Scientist: The target is an XRE family transcriptional regulator.

Target sequence: MKFATWLRRKRESLSYTQAFVAKNLGVTRQAIVRWENANTRPNYEMLLRLLDFYGCSNDEILEFLNTIRI

Starting antibody Fv, numbered sequentially along each chain: VH: EVQLVESGAEVKKPGASVKVSCKASGYTFTAFPMTWVRQAPGQGLEWMGWIDARRRKINYAQRLQGRVTMTTDTSTSTAYMELRSLRSDDTAVYYCARQPRLVSSPGDDSTGPWGQGTLVTVSS VL: DIQMTQSPSSLSASVGDRVTITCRASQSVIIFLNWYQQKPGKAPKLLISAIPFLRSGVPSRFSGSGSGTDFTLTISSLQPDDFATYYCQQTVSSSYTFGQGTKLEIK

Backbone model:
């Protein structure tokens, strides 16, 4: 599964809007849109903050990182 | 208030088994994996494994594979660690620790608490 | 398993000193490196999870840096409460191994 598609599906599974996520991370909604459309990728720090906000455990985060081969 | 309360100290003979319990309160038990760590007298910390009740996943330290079993009872919010075929070098304090979030979340100062520790002494 | 090697194994320092403890991994742990503080007879306390995230309630004199295989815990101005044993831990592999510890004692 692509990085961007996984992020979008995870957000949607929690019933979060892009605006809500952006507000909680201190980024623009457009940054979330670009990540979910595979236009850009967050750096490691921002990615960890995002996955932590989504409630992912350490093992879930590692599974994700292995999938996208960062 | 998040609390992890472990079962009492135990004295065992070599070859026996021990099962330590860890009762959790103050949070949604299945939202965080439980980690077990032990510490022999005067020694450092040794990671033993973790169990994720929500995902039904378990991972044991390679050195303990085959001798350790970790389980949970979600109805009582209790984690268990059983170590079999005890040896004298298994003498240690055994800790349960709620696996922390990787990033501190706003308004959550209780991430990653540890139990008080359970002394297990193995002697002939 | 990824081996974690701390240095020094022990050190003595005075209140007000700047203290540096290092941790080296046998292979890259990216930024998945935790730092713990442990006082005698007590459970460890998490100070820093995944560089650079300082835990809530931990004094700002503690900081973590590094990536890959080489990591540093720094205490900028040592206080009496900071005398303890410090452990690093990697969480990048399925085994969450600890370093052997660094004992920080009062001079």
């Amino acid at each position: 599964m692509k990085f961007a598609t996984w992020l979008r599906r995870k957000r949607e599974s929690l019933s979060y809007t892009q605006a809500f996520v952006a507000k909680n991370l201190g980024v623009t909604r457009q940054a979330i849109v670009r990540w979910e459309n595979a236009n850009t990728r967050p750096n490691y720090e921002m990615l960890l903050r995002l996955l932590d906000f989504y409630g992912c455990s350490n093992d879930e985060i590692l599974e994700f990182l292995n999938t996208i081969r960062i | 208030e998040v609390q992890l309360v472990e079962s009492g100290a135990e004295v065992k003979k070599p070859g026996a088994s021990v099962k330590v319990s860890c009762k959790a309160s103050g949070y949604t038990f299945t939202a965080f994996p439980m980690t077990w760590v032990r510490q022999a007298p005067g020694q450092g910390l040794e990671w033993m494994g973790w169990i994720d009740a929500r995902r039904r996943k378990i991972n044991y330290a390679q050195r303990l594979q085959g001798r350790v079993t970790m389980t949970t009872d979600t109805s009582t919010s209790t984690a268990y660690m059983e170590l079999r075929s005890l040896r004298s070098d298994d003498t240690a304090v055994y800790y349960c620790a709620r696996q922390p979030r990787l990033v501190s979340s706003p308004g959550d100062d209780s991430t990653g608490p540890w139990g008080q520790g359970t002394l297990v002494t193995v002697s002939s | 398993d990824i081996q974690m090697t701390q240095s020094p194994s022990s050190l003595s320092a005075s209140v007000g000193d700047r203290v540096t403890i290092t941790c080296r991994a046998s292979q890259s742990v990216i930024i998945f490196l935790n730092w713990y503080q442990q006082k005698p007879g007590k459970a460890p306390k998490l100070l820093i999870s995944a560089i650079p995230f300082l835990r809530s309630g931990v004094p700002s004199r503690f900081s973590g840096s590094g990536s890959g295989t080489d990591f540093t815990l720094t205490i900028s101005s040592l206080q009496p409460d900071d005398f303890a044993t410090y452990y690093c831990q990697q969480t990048v592999s399925s085994s969450y191994t600890f370093g052997q510890g660094t004992k920080l004692e009062i001079k």

Colleague: All structures and binding outcomes here are predictions, with no measurements behind them.

Scientist: The first trial pairs heavy-chain Trp50→His with light-chain Ile30→Leu. What happens?

Colleague: The old residues rest against target Asp59 and Tyr44, respectively. Computed binding goes down, and no reliable pose emerges. Histidine's smaller surface may matter, but neither swap is tested alone.

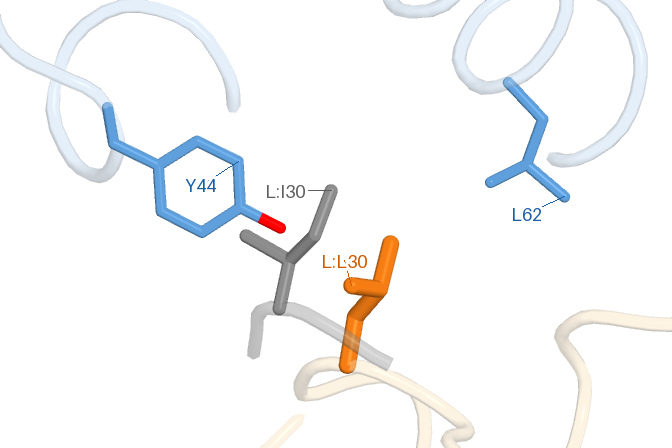
Light-chain Ile30→Leu near target Tyr44 and Leu62, with old side chains gray, new ones orange and target residues blue. These views use one predicted model apiece and draw its polar contacts as dashes; the text goes by what most predictions agree on, which may be fewer bonds.

Scientist: What about heavy-chain Leu102→Glu and Ser105→Gly, with light-chain Phe32→Trp and Val92→Ile?

Colleague: Leu102 touches target Ile61, and Phe32 covers target Leu48, Ile61, Leu62 and Leu65. Val92 grazes target Leu62, while Ser105 has no lasting contact. The modelled interaction gets much weaker, with no dependable pose. A charge against that hydrophobic patch is one suspect.

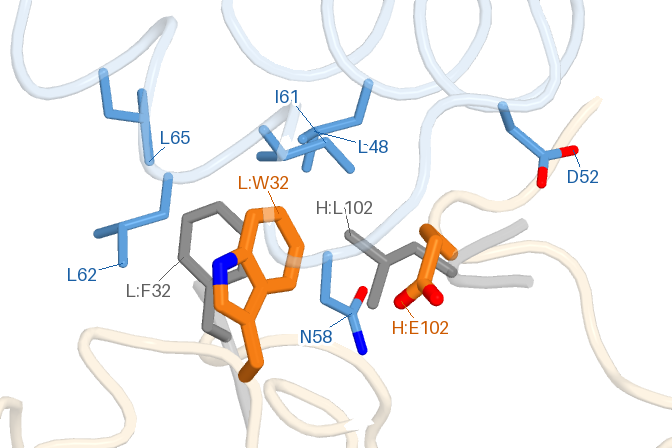
Light-chain Phe32→Trp and heavy-chain Leu102→Glu near target Leu48, Ile61 and Leu62.

Scientist: And heavy-chain Arg101→Lys with Leu102→Phe?

Colleague: These CDR-H3 residues touch target Asp52 and Ile61, respectively. The pair is expected to enhance affinity and becomes the incumbent. Lys101 stays against target Asp52, while Phe102 spans target Leu48, Asp52, Asn58 and Ile61 and makes a backbone hydrogen bond with Asp52. Broader packing may help, though the credit can't be divided.

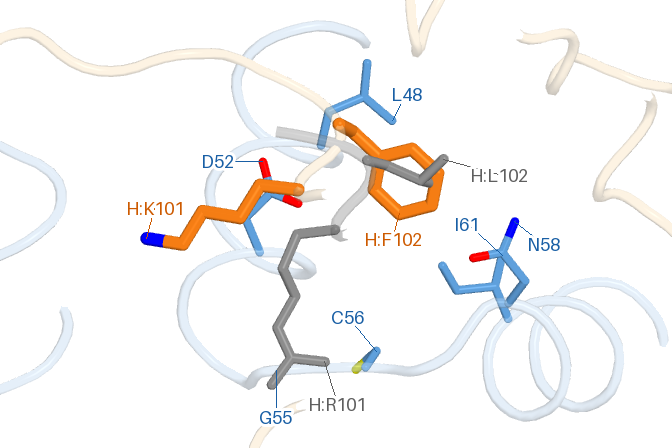
Heavy-chain Leu102→Phe and Arg101→Lys near target Leu48, Asp52 and Ile61.

Scientist: How do heavy-chain Asp52→Arg and Arg55→Leu fare with light-chain Ile51→Lys and Ser94→Arg?

Colleague: Arg55 forms salt bridges with target Asp59 and Glu63, and Ile51 has a backbone hydrogen bond with target Tyr44. Heavy-chain Asp52 and light-chain Ser94 only brush target Ser57 and Asp59, respectively. The set is computed to be strongly unfavorable, leaving the pose uncertain. Leucine cannot form those salt bridges, which may contribute.

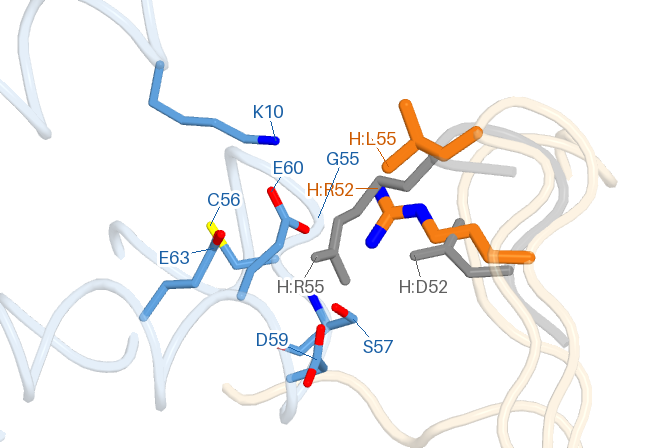
Heavy-chain Asp52→Arg and Arg55→Leu near target Ser57, Asp59 and Glu63.

Scientist: Suppose we take heavy-chain Pro33→Phe and Arg55→Lys?

Colleague: Pro33 lies against target Ser57, which Arg55 hydrogen-bonds alongside its salt bridges. Computed binding goes down sharply, with no trustworthy pose. The charge is preserved, so ring bulk or the loss of arginine's geometry could be responsible.

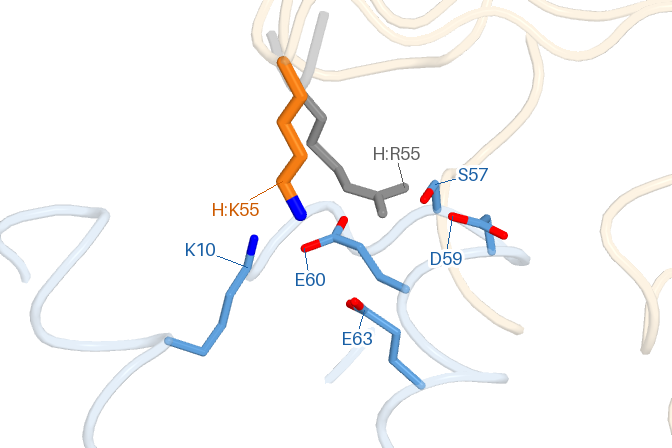
Heavy-chain Arg55→Lys near target Ser57, Asp59 and Glu63.

Scientist: What of heavy-chain Ala31→Ser with Pro33→Arg?

Colleague: Ala31 skims target Gly55, and Pro33 still meets target Ser57. This is expected to reduce affinity greatly, and the pose is unresolved. Both trials enlarging position 33 suggest limited room, though each includes another swap.

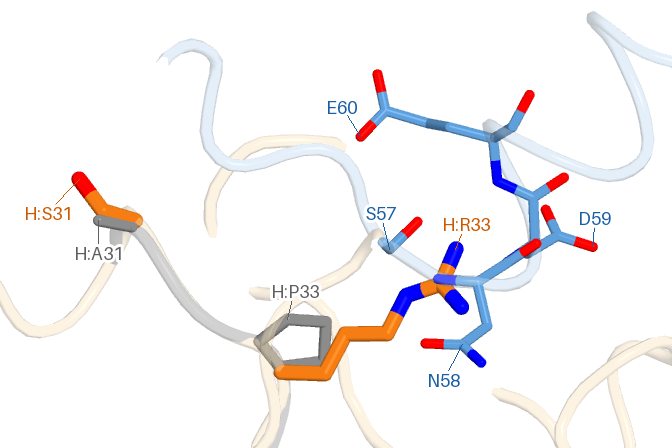
Heavy-chain Pro33→Arg and Ala31→Ser near target Ser57 and Asp59.

Scientist: Does light-chain Ala50→Val change anything?

Colleague: Alanine just reaches target Tyr44 and Leu48. Computed binding is about level, so the incumbent stays. Valine settles against target Leu48, apparently fitting without adding much.

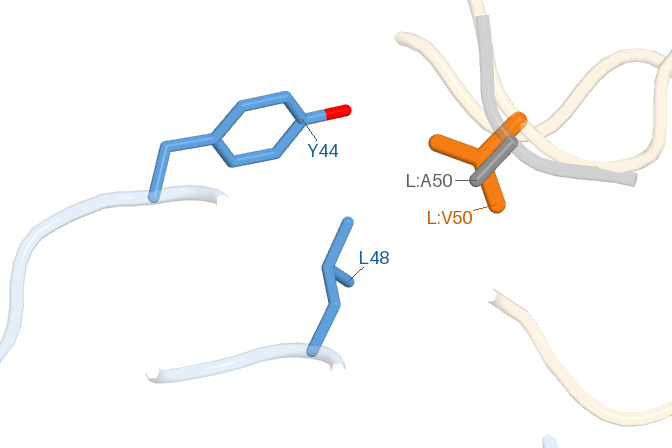
Light-chain Ala50→Val beside target Tyr44 and Leu48.

Scientist: And heavy-chain Arg54→Ile with light-chain Ser94→Phe?

Colleague: Arg54 pairs with target Glu60 and hydrogen-bonds the target Gly55 backbone, though it sits near positively charged target Lys10. Ser94 grazes target Asp59. The modelled interaction gets far weaker, and no clear pose forms. Two hydrophobic side chains may suit this polar region poorly.

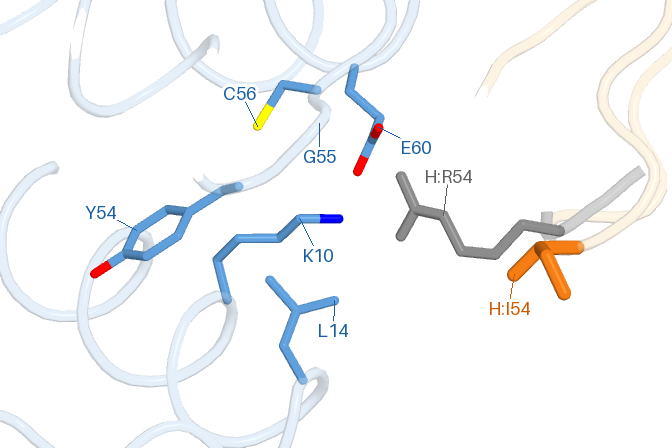
Heavy-chain Arg54→Ile near target Lys10, Gly55 and Glu60.

Scientist: What does heavy-chain Val103→Leu do?

Colleague: Valine leans on target Leu48 and Arg49, with a backbone hydrogen bond to target Asp52. The swap is computed to be favorable and joins the incumbent. Leucine keeps the same partners, so the contacts don't explain the gain; its longer side chain may fit more snugly.

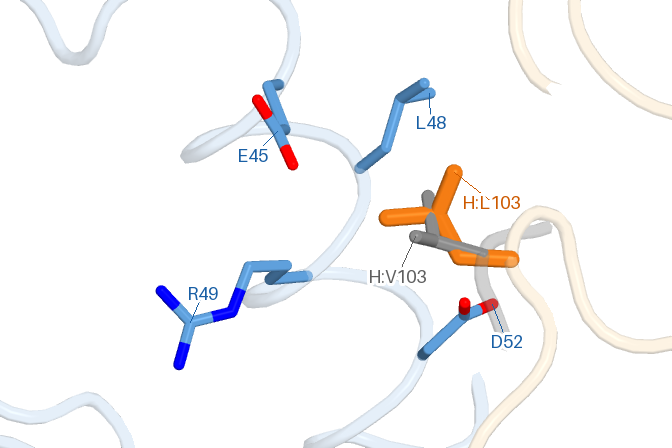
Heavy-chain Val103→Leu beside target Leu48, Arg49 and Asp52.

Scientist: How about heavy-chain Phe102→Gly with light-chain Ile51→Leu?

Colleague: Phe102 now covers target Leu48, Leu51, Asp52, Asn58 and Ile61, and Ile51 retains its backbone bond to target Tyr44. Computed binding goes down steeply, without a credible pose. Glycine probably leaves the hydrophobic patch unfilled and loosens the loop, though the light-chain swap may contribute.

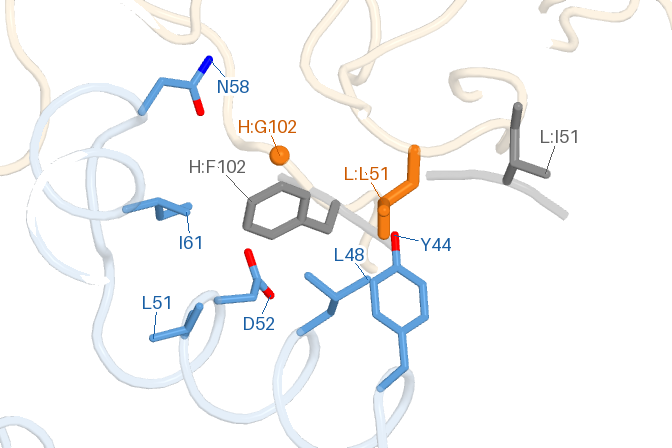
Heavy-chain Phe102→Gly and light-chain Ile51→Leu near target Tyr44, Leu48 and Ile61.

Scientist: And heavy-chain Lys101→Leu with Leu103→Val?

Colleague: Lys101 touches target Asp52, and Leu103 touches target Leu48 and Arg49. The pair is expected to reduce affinity substantially. Both positions keep their partners, but light-chain Ile51 loses its bond to target Tyr44. Undoing the leucine gain and removing a positive charge beside an aspartate could both cost something.

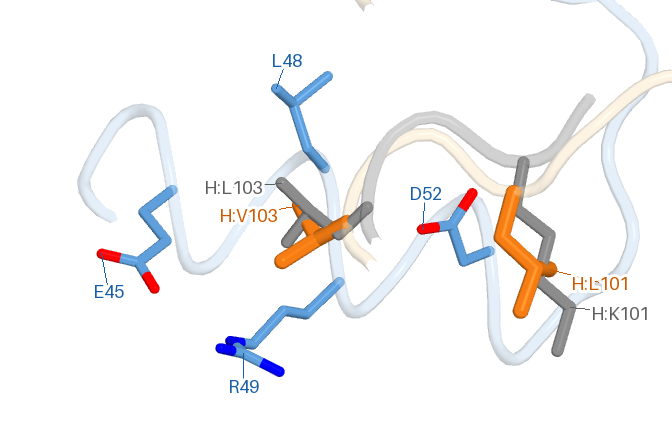
Heavy-chain Leu103→Val and Lys101→Leu near target Leu48, Arg49 and Asp52.

Scientist: What about heavy-chain Lys101→Arg, Phe102→Leu, Leu103→Val and Thr111→Gly?

Colleague: Positions 101 to 103 line the target helix around Leu48 and Asp52, while Thr111 makes no consistent contact. The modelled interaction gets much weaker. Arg101 gains a salt bridge to target Asp52, but Leu102 loses target Leu51 and Asn58, and Val103 loses target Leu48. This is the starting sequence plus a glycine, and reduced packing plausibly outweighs the bridge.

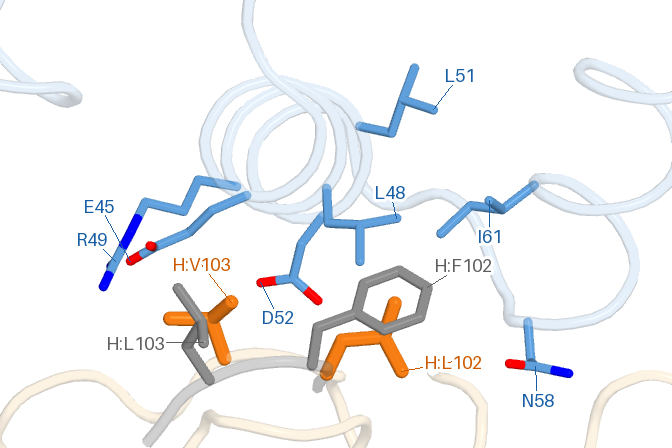
Heavy-chain Phe102→Leu and Leu103→Val near target Leu48, Leu51 and Asp52.

Scientist: How does light-chain Ala50→Val fare on the present incumbent?

Colleague: Alanine still only grazes target Tyr44 and Leu48. Computed binding is essentially unchanged, and the swap isn't kept. Valine now touches both, so added contact alone seems insufficient.

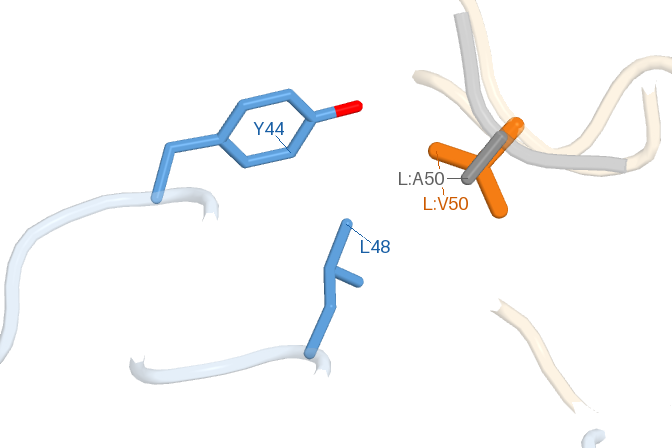
Light-chain Ala50→Val with target Tyr44 and Leu48.

Scientist: And heavy-chain Arg54→Glu, given that the arginine sits near target Lys10?

Colleague: The swap is computed to be unfavorable. Glutamate finds no steady partner, and heavy-chain Arg55 loses its salt bridge to target Asp59 and approaches Lys10 itself. The nearby acidic surface may matter more than that lysine.

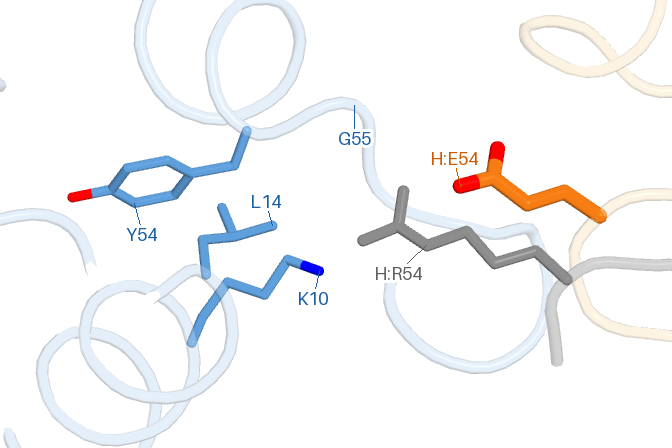
Heavy-chain Arg54→Glu near target Lys10 and Gly55.

Scientist: What about heavy-chain Phe102→Leu with light-chain Ile30→His, Ala50→Val and Pro52→Glu?

Colleague: Phe102 covers the patch around target Leu48 and Ile61. Ile30 now lacks a stable contact, while Ala50 and Pro52 brush target Tyr44. Computed binding goes up, making this the incumbent. Leu102 keeps the phenylalanine's partners except target Asn58, so a ring seems unnecessary. His30 reaches target Leu62, Val50 meets target Leu48, and Glu52 only skims target Tyr44. Wider coverage may help, but no single swap can claim the gain.

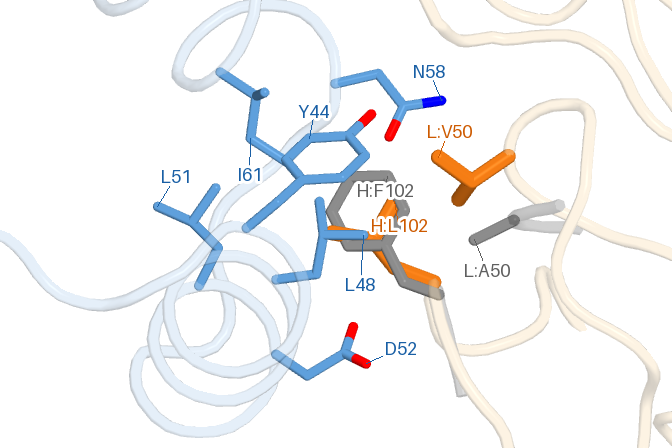
Heavy-chain Phe102→Leu and light-chain Ala50→Val near target Tyr44, Leu48 and Ile61.

Scientist: And heavy-chain Ser104→Glu?

Colleague: Serine makes a backbone hydrogen bond with target Arg49. The swap is expected to reduce affinity. That bond survives, while light-chain Val92 loses contact with target Leu62. The local contacts offer no clear explanation.

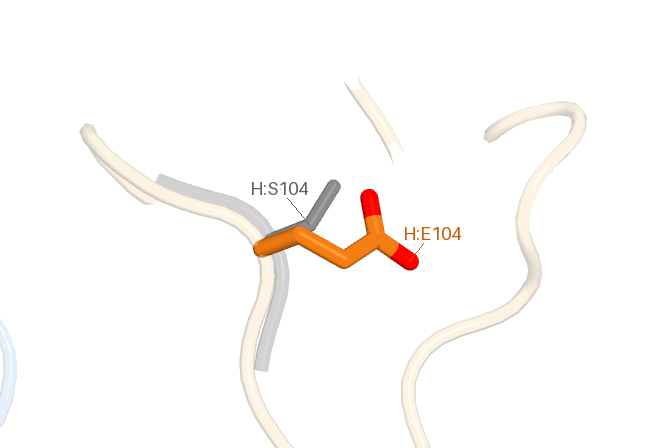
Heavy-chain Ser104→Glu, with no target residue close enough to draw.

Scientist: Which design comes out best overall?

Colleague: The one with heavy-chain Arg101→Lys and Val103→Leu, and light-chain Ile30→His, Ala50→Val and Pro52→Glu. Its predicted binding is far stronger than the start's, with a confidently modelled interface.

Final sequence: VH: EVQLVESGAEVKKPGASVKVSCKASGYTFTAFPMTWVRQAPGQGLEWMGWIDARRRKINYAQRLQGRVTMTTDTSTSTAYMELRSLRSDDTAVYYCARQPKLLSSPGDDSTGPWGQGTLVTVSS VL: DIQMTQSPSSLSASVGDRVTITCRASQSVHIFLNWYQQKPGKAPKLLISVIEFLRSGVPSRFSGSGSGTDFTLTISSLQPDDFATYYCQQTVSSSYTFGQGTKLEIK

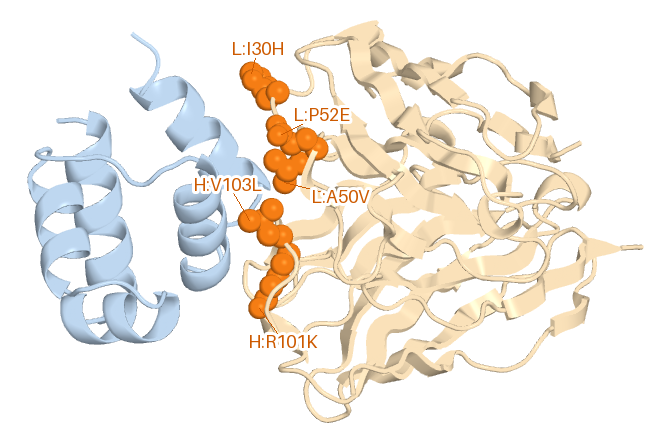
The final complex, with the target pale blue, the binder pale orange and side chains differing from the start as orange spheres.

Scientist: So what does this target want?

Colleague: The predictions favor hydrophobic cover over its helical surface. That means leucine or phenylalanine at heavy-chain 102 against target Leu48, Leu51 and Ile61, and leucine over valine at heavy-chain 103. Light-chain Phe32 covers target Ile61 and Leu62, and light-chain Phe53 covers target Tyr44 and Leu48.

Around that core, they favor keeping heavy-chain Lys101 by target Asp52, heavy-chain Arg54 and Arg55 by target Gly55 and Glu60, and light-chain Thr91 hydrogen-bonded to target Asn58.

They disfavor glutamate at heavy-chain 54 or 104. Less certainly, because those swaps come in combinations, they argue against glycine or glutamate at heavy-chain 102, bulk at heavy-chain 33 and replacing heavy-chain Arg55.